# Fitting an antibody to a thioredoxin-like protein from Methanomicrobiales

The chemical problem at this site was to cover nonpolar surface without stranding the polar groups mixed into it. The target, a thioredoxin-like fold domain-containing protein from Methanomicrobiales, presented leucines, isoleucines and prolines alongside exposed loop backbone and charges of both signs. A polar group that loses its water on binding generally needs a new partner in return.

Target sequence: MGMAGTVTVEVVGLKTSECSPFPCDDDRTCGLEECFHSGKLVAAFQALTNALKAAYGDRVETKLTLLDEGTPNYIKEIIEHEHPPIPMILVNGRVTKIGRIVLDRTKAEIEKALV

Starting antibody Fv: VH: QVQLVQSGAEVKKPGASVKVSCKASGYTFTNYKINWMRQAPGQGLEWMGWITVVVDLPTYADKFQGRVTFTLDTSISTAYMELSRLRSDDTAVYYCARSSIQPDGIRGPDIWGQGTLVTVSS VL: DVVMTQSPLSLPVTLGQPASISCRSSQSLDDEDYPTQLHWYLQKPGQSPQLLIYEVSNRFSGVPDRFSGSGSGTDFTLKISRVEAEDVGVYYCMQNRKVPPTFGQGTKLEIK

The predicted pose of the binder on its target:
Amino acid sequence: MGMAGTVTVEVVGLKTSECSPFPCDDDRTCGLEECFHSGKLVAAFQALTNALKAAYGDRVETKLTLLDEGTPNYIKEIIEHEHPPIPMILVNGRVTKIGRIVLDRTKAEIEKALV
Amino acid sequence: QVQLVQSGAEVKKPGASVKVSCKASGYTFTNYKINWMRQAPGQGLEWMGWITVVVDLPTYADKFQGRVTFTLDTSISTAYMELSRLRSDDTAVYYCARSSIQPDGIRGPDIWGQGTLVTVSS
Amino acid sequence: DVVMTQSPLSLPVTLGQPASISCRSSQSLDDEDYPTQLHWYLQKPGQSPQLLIYEVSNRFSGVPDRFSGSGSGTDFTLKISRVEAEDVGVYYCMQNRKVPPTFGQGTKLEIK
């Protein structure tokens, strides 16, 4: 039995950004309880990680890849061929259509991968 | 003040190459793509490609694949477009323009350079 | 590629009158996750293009409120409520939903 039941969620983006990875406003599409008025991806990633750990425990792992600290080749290939907006959300290495940190959309992709 | 300043007009013979520079200022260069467009006299706008600055990764329109090269010098916040094997129908004004790589920014070209006229004549 | 078709291509307008420019895409520009990537540009005589409206309906910084945009799917409209002399130029719509990004043919607005 391989890594069945363990899903990796990878967030790929910029550490230093002029734009927020999710809005901290009345349009709280991210679904997180805590609102961040910062464009800081690291803080948003930690909030997502906390929410996913609360929902899934050890069945989900999270990973953060910061483009401004170096870019792995598999990420360059995704950017080259799929042109996703940043930040991008990967589930088990596959780029999703989730282009922002949105908890409910992320959970939906995790549920698909856990089947 | 966000600006893109391009190099000056050029006159070239068929078969030559041209390299146009686009110097960015007033913003975080690595947060954007630099698009390249051209406009032949009396014609519309044509997208040639972009370069995603943070990863130094060009994307070329199919029409220009093999003739155009996009490069960067991030130490001076400058993008370059080189078009080779020029022919008379490459006569156009060439523009650079930035676009955000993030969905919270403007993902279409928002700030444009002033344009660089390239004339190809025998 | 997504083909962007503008109408009219030539638009003579009397000062102070409204103007309307249509842009149609060959494929839907709707996106479940992101604002619709349909933008409008004005190229004044002898100048580079300048952004007017981004993501269908948002005015770019410094653009007067007489400019407005609307639409969805494949059909989009730019409106000028009262045309002024400084509005003369060529208007382009542009989509950035699909690669390659593509422009409409342009609409030349003139004062008659």
């Amino acid at each position: 039995m391989g890594m069945a039941g363990t899903v990796t969620v990878e967030v790929v983006g910029l550490k230093t950004s002029e734009c927020s990875p999710f809005p901290c406003d009345d349009d709280r599409t991210c679904g997180l309880e805590e609102c961040f008025h910062s464009g800081k991806l690291v803080a948003a990633f930690q909030a997502l990680t906390n929410a996913l750990k609360a929902a899934y425990g050890d069945r989900v792992e999270t990973k953060l890849t910061l483009l401004d600290e170096g870019t792995p080749n598999y990420i360059k290939e995704i950017i080259e061929h799929e042109h996703p907006p940043i930040p991008m959300i990967l589930v088990n290495g596959r780029v999703t259509k989730i282009g922002r940190i949105v908890l409910d959309r992320t959970k939906a992709e995790i549920e698909k991968a856990l089947v | 003040q966000v600006q893109l300043v391009q190099s000056g007009a050029e006159v070239k013979k068929p078969g030559a190459s041209v390299k146009v520079s686009c110097k960015a200022s007033g913003y975080t260069f690595t947060n954007y793509k630099i698009n390249w467009m051209r406009q032949a006299p009396g014609q519309g706008l044509e997208w040639m490609g972009w370069i995603t600055v943070v990863v130094d990764l060009p994307t070329y329109a199919d029409k220009f694949q093999g003739r155009v090269t996009f490069t960067l010098d991030t130490s001076i916040s400058t993008a370059y477009m080189e078009l080779s094997r020029l022919r008379s129908d490459d006569t156009a004004v060439y523009y650079c323009a930035r676009s955000s790589i993030q969905p919270d920014g403007i993902r279409g070209p928002d700030i444009w350079g002033q344009g660089t006229l390239v004339t190809v004549s025998s | 590629d997504v083909v962007m078709t503008q109408s009219p291509l030539s638009l003579p307008v009397t000062l102070g009158q409204p103007a309307s420019i249509s842009c149609r895409s060959s494929q839907s520009l709707d996106d479940e996750d992101y604002p619709t990537q349909l933008h409008w540009y004005l190229q004044k005589p002898g100048q580079s293009p300048q952004l007017l409206i981004y993501e269908v309906s948002n005015r770019f910084s410094g653009v007067p409120d007489r400019f407005s945009g609307s639409g969805s799917g494949t059909d989009f409209t730019l409106k000028i409520s009262r045309v002024e002399a400084e509005d003369v130029g060529v208007y382009y719509c542009m989509q950035n939903r699909k690669v390659p990004p593509t422009f409409g043919q342009g609409t030349k607005l003139e004062i008659k």

All structures and binding effects here were computed, and none has been checked by experiment. Antibody residues carry H: for the heavy chain or L: for the light chain, target residues have no prefix, and numbering is sequential along each chain. Each step made one swap in the running best.

## The heavy chain against the Ile86 loop and Ile79 helix

Step 1, H:Pro103Gln in CDR-H3, was predicted to bind more tightly than the start and became the running best. The proline had only grazed Pro85, Ile86, Pro87 and Gly99. Glutamine settled against Pro85 and formed a main-chain hydrogen bond with the backbone of Ile86. Proline has no amide hydrogen and restricts backbone geometry, so removing it probably let the two loops pair.

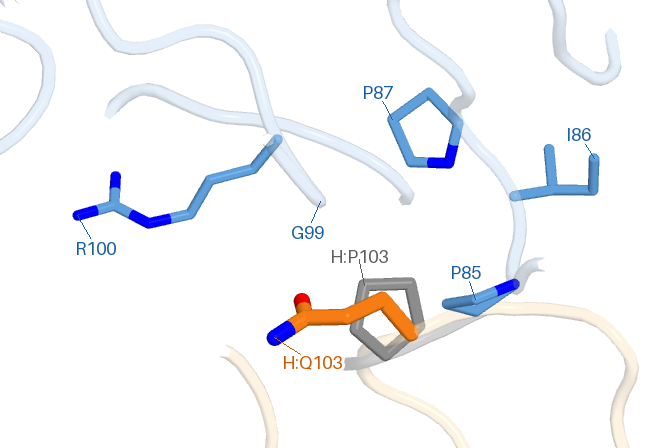
H:Pro103Gln, with the old side chain in gray, the new one in orange, and target residues including Pro85, Ile86 and Gly99 in blue. The close-ups each come from a single predicted structure, whose polar contacts are dashed; the text goes by what most predictions agree on, which may be fewer bonds.

Step 2 put H:Thr52Lys into CDR-H2, and predicted binding was weaker, so threonine stayed. It had made only glancing contact with Ile79, whereas lysine lay against that residue and hydrogen bonded to its backbone and to His83. Those bonds may not have repaid the cost of pulling a charged group out of water beside a hydrophobic side chain.

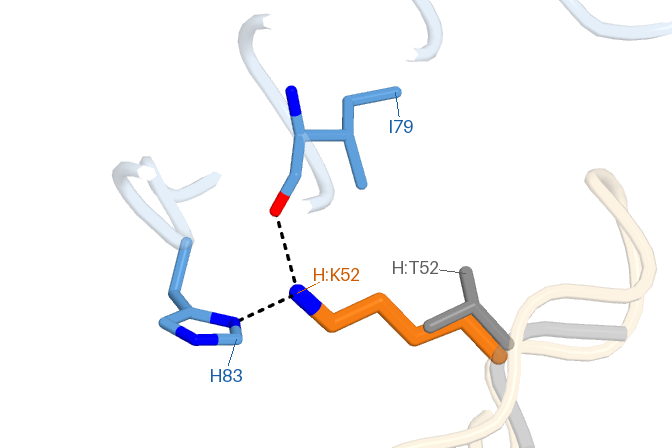
H:Thr52Lys beside target Ile79 and His83.

Step 3, H:Gln102Ile in CDR-H3, scored below the running best and was dropped. Glutamine had both rested on Leu14 and hydrogen bonded to Ser17. Isoleucine kept only the Leu14 contact, and elsewhere L:Tyr34 lost its packing against Gly99. This spot seemed to suit a side chain with a nonpolar stem and a polar tip.

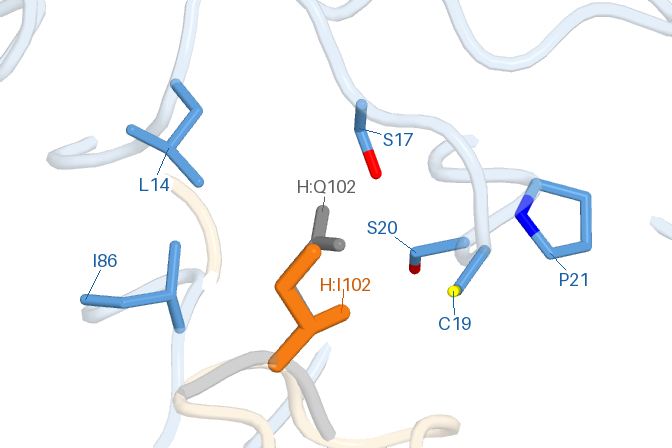
H:Gln102Ile with target Leu14, Ser17, Cys19 and Ile86.

In step 4, the neighboring swap H:Ile101Tyr was expected to reduce affinity and was not kept. Tyrosine preserved the backbone hydrogen bond and packing with Ile86 but gave up isoleucine's contact with Leu14. H:Gln102 also came off Leu14, while L:Tyr34 traded Gly99 for Lys97. The large, flat ring probably fitted between Leu14 and Ile86 less well than a compact branched chain.

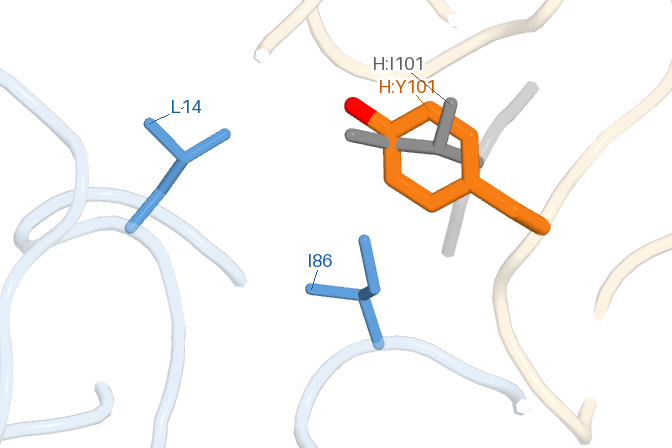
H:Ile101Tyr with target Leu14 and Ile86.

Step 5 returned to CDR-H2 with H:Thr52Leu, which left predicted binding about the same, so threonine remained. Leucine made fuller contact with Ile79, but H:Val55 exchanged its own Ile79 contact for one with Leu67. Packing appeared to have been redistributed with no net benefit. Since a larger nonpolar residue was tolerated, lysine's earlier penalty more likely came from its charge or reach than from bulk alone.

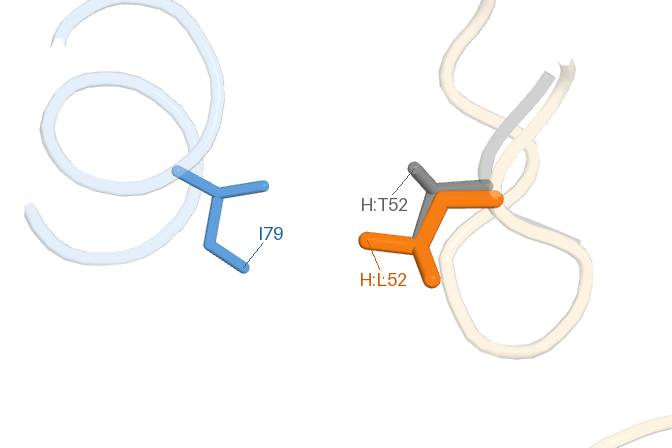
H:Thr52Leu next to target Ile79.

## The charged rim and CDR-L1

Step 6, L:Asp33Tyr in CDR-L1, scored level with the running best and was not adopted. Aspartate had touched Lys97 and formed a salt bridge with Arg105, while tyrosine leaned against both. Aromatic rings can lie along lysine and arginine side chains, which may have offset the lost ion pair.

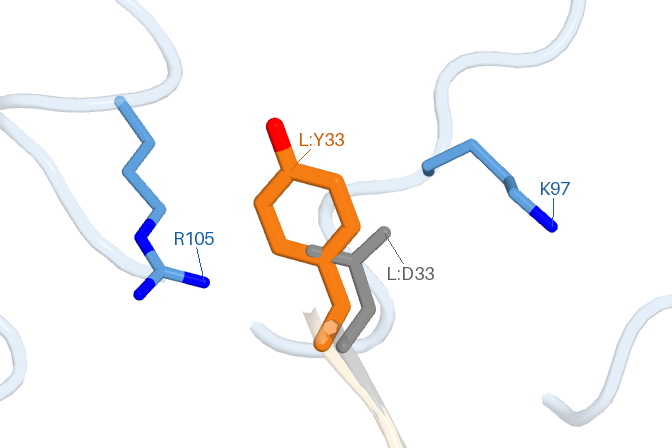
L:Asp33Tyr with target Lys97 and Arg105.

Expected affinity hardly moved in step 7, H:Gly105Arg in CDR-H3, and glycine was retained. It had no consistent target partner, whereas arginine reached Glu18 to form a salt bridge. Such pairs often yield little at a protein surface, because water already solvates both charges and a long side chain must give up freedom to make one.

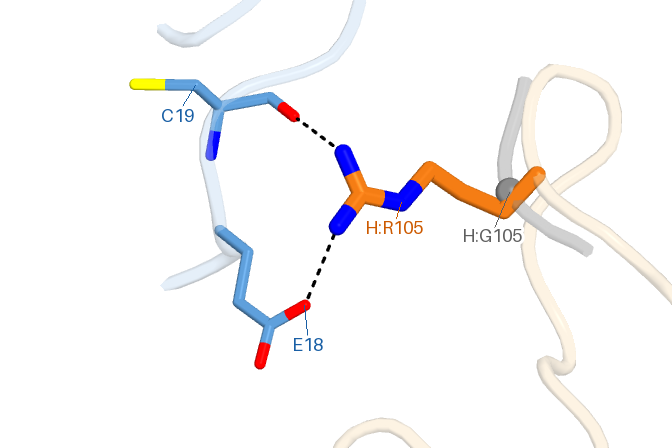
H:Gly105Arg with target Glu18 and Cys19.

Step 8 tried H:Leu57Ile in CDR-H2, with no appreciable change in predicted binding, and leucine stayed. Both isomers sat against Ile79 and Glu80 on the helix. Isoleucine also reached Lys76, and H:Asp104 picked up a contact with Cys19. The helix face apparently accepted either branching pattern.

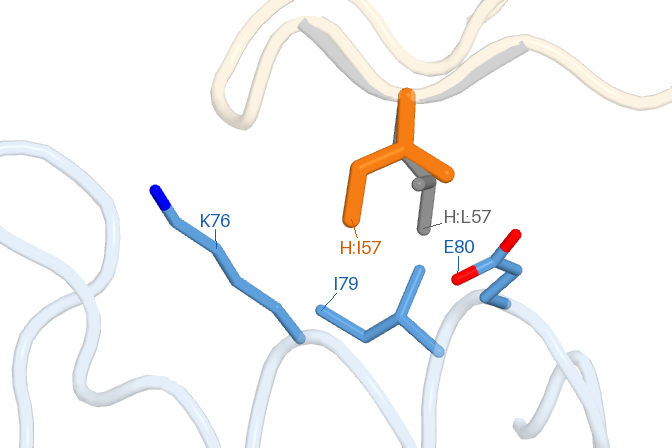
H:Leu57Ile with target Lys76, Ile79 and Glu80.

Step 9, L:Tyr34Leu in CDR-L1, was predicted to bind about as tightly as the running best and was set aside. Leucine covered Pro85 and Gly99 as tyrosine had, and H:Val55 gained contact with Leu67. Neither the aromatic ring nor its hydroxyl seemed essential here.

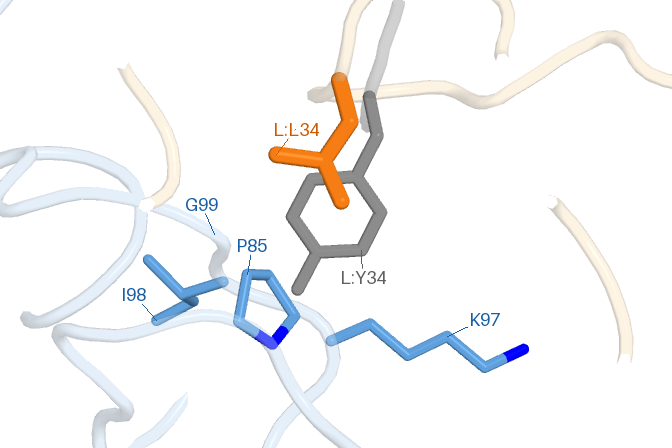
L:Tyr34Leu with target Pro85, Lys97, Ile98 and Gly99.

With L:Asp33Leu in step 10, predicted affinity was again essentially unchanged, so aspartate remained. Leucine kept the Lys97 contact and added Ile98 while losing the salt bridge to Arg105. Together with the tyrosine result, this suggested that packing could stand in for charge pairing at this CDR-L1 position.

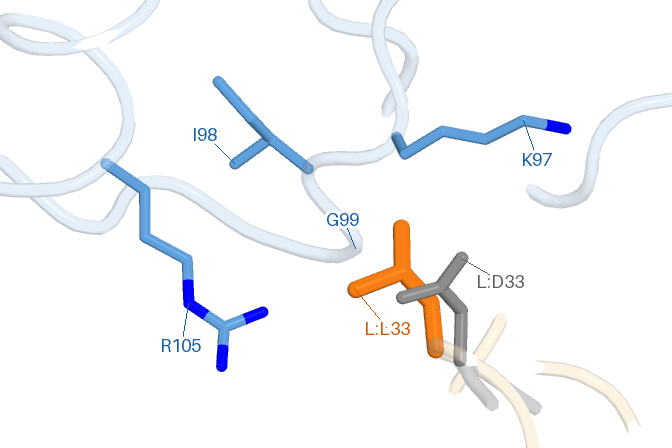
L:Asp33Leu with target Lys97, Ile98, Gly99 and Arg105.

## Around Pro85, Glu18 and the helix face

Step 11 revisited CDR-H3 with H:Gln103Ile, which scored about even with the running best, leaving glutamine in place. Isoleucine retained the Pro85 contact and the backbone hydrogen bond to Ile86, and also touched Gly99. Meanwhile L:Tyr34 switched from Gly99 to Lys97, and H:Ile101 lost Leu14. That two such different side chains performed alike supported the idea that the gain in step 1 came from the backbone.

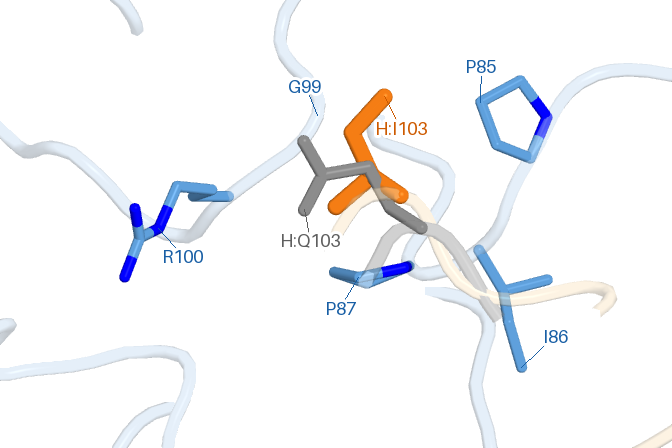
H:Gln103Ile with target Pro85, Ile86, Pro87 and Gly99.

Step 12, H:Tyr32Arg in CDR-H1, was expected to leave affinity much as it was and was not carried forward. Tyrosine had only brushed Glu18, and arginine formed a salt bridge with it. As in step 7, giving this glutamate a positive partner brought no evident return, perhaps because water served it about as well.

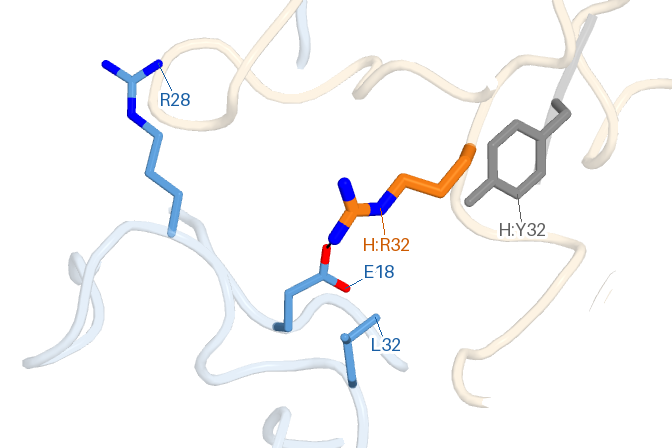
H:Tyr32Arg with target Glu18, Arg28 and Leu32.

Step 13, H:Leu57His in CDR-H2, was predicted to bind more weakly and was discarded. Leucine had spanned Ile79 and Glu80. Histidine touched Glu80 and hydrogen bonded to it, but no longer covered Ile79. Isoleucine had kept that contact without penalty, so nonpolar cover for Ile79 probably mattered more than a polar bond to its neighbor.

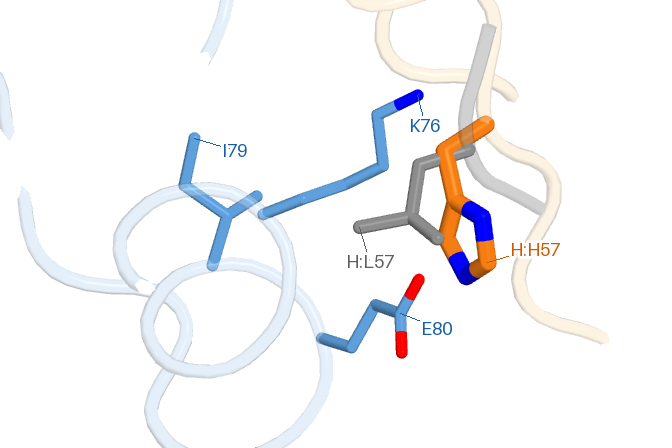
H:Leu57His with target Lys76, Ile79 and Glu80.

In step 14, L:Tyr34Arg in CDR-L1 gave stronger predicted binding and became the running best. Tyrosine had rested on Pro85 and Gly99. Arginine kept Pro85, lost Gly99 and brought its positive charge close to that of Lys97, which would ordinarily be unfavorable. These contacts did not explain the gain. Simply removing the ring was an unlikely cause, since leucine had made no difference.

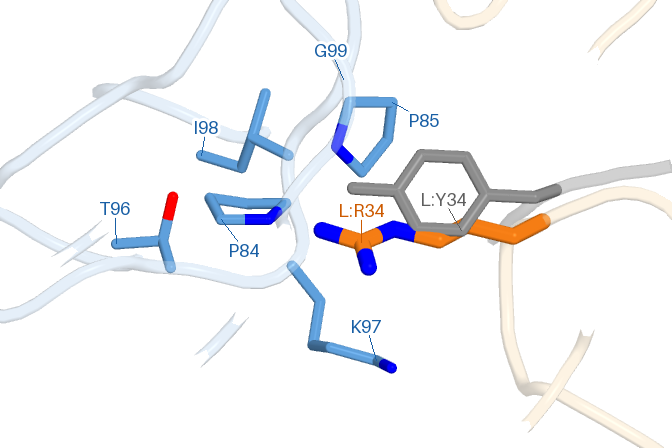
L:Tyr34Arg with target Pro84, Pro85, Lys97 and Gly99.

Step 15, H:Val55Trp in CDR-H2, scored far below the running best and was rejected. Valine had nestled against Thr71 and Ile79. With tryptophan, the antibody could not be placed reliably on the target, so there were no new contacts to interpret. A plausible reading was that the indole was too large for the space valine had occupied.

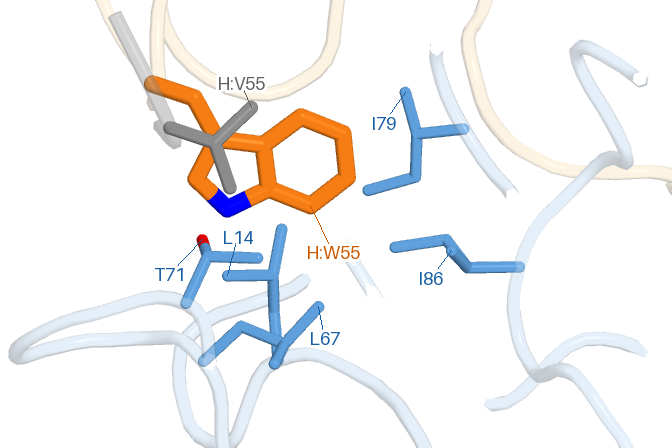
H:Val55Trp with target Leu14, Leu67, Thr71 and Ile79.

## The whole interface

The best design overall was H:Pro103Gln + L:Tyr34Arg. It was predicted to bind far more tightly than the start, although confidence in its modeled interface was only moderate.

Final sequence: VH: QVQLVQSGAEVKKPGASVKVSCKASGYTFTNYKINWMRQAPGQGLEWMGWITVVVDLPTYADKFQGRVTFTLDTSISTAYMELSRLRSDDTAVYYCARSSIQQDGIRGPDIWGQGTLVTVSS VL: DVVMTQSPLSLPVTLGQPASISCRSSQSLDDEDRPTQLHWYLQKPGQSPQLLIYEVSNRFSGVPDRFSGSGSGTDFTLKISRVEAEDVGVYYCMQNRKVPPTFGQGTKLEIK

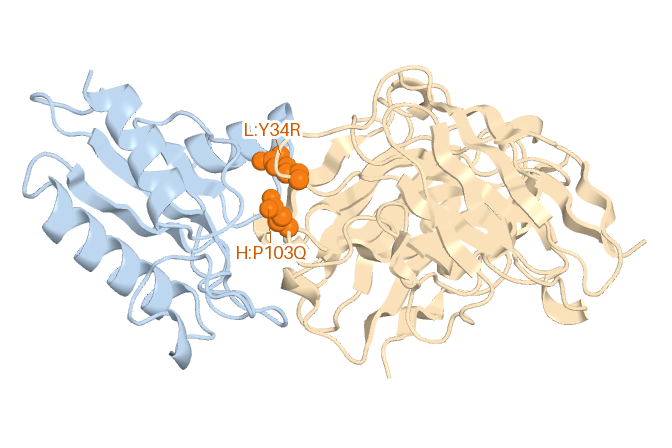
The final complex, with the target in pale blue, the antibody in pale orange, and the side chains of H:Pro103Gln + L:Tyr34Arg as orange spheres.

The predictions favored a CDR-H3 that paired its backbone with Ile86 through H:101 and H:103. At H:103, glutamine and isoleucine both allowed this, while proline did not. Beside it, the preferred residues were a branched aliphatic at H:101, against Leu14 and Ile86, and a glutamine at H:102 that could hydrogen bond to Ser17.

Along the helix, the models favored modest nonpolar side chains over Ile79: valine at H:55 and leucine or isoleucine at H:57, with an uncharged threonine or leucine at H:52. In CDR-L1, arginine was the best residue tried at L:34, against Pro85, for reasons that remained unclear, while L:33 accepted either an acid or a larger uncharged side chain. The final model also placed H:Trp50 and L:Val99 on His83, H:Val54 on Leu14 and Leu67, and L:Asp31 in a salt bridge with Lys97, though none of these positions was varied.

The predictions argued against large aromatics at H:55 and H:101, lysine at H:52, histidine at H:57 and loss of the polar tip at H:102. New salt bridges to Glu18 were tolerated but brought no predicted benefit. Overall, they favored preserving the backbone pairing and the close fit around Leu14 and Ile79 over simply adding contacts.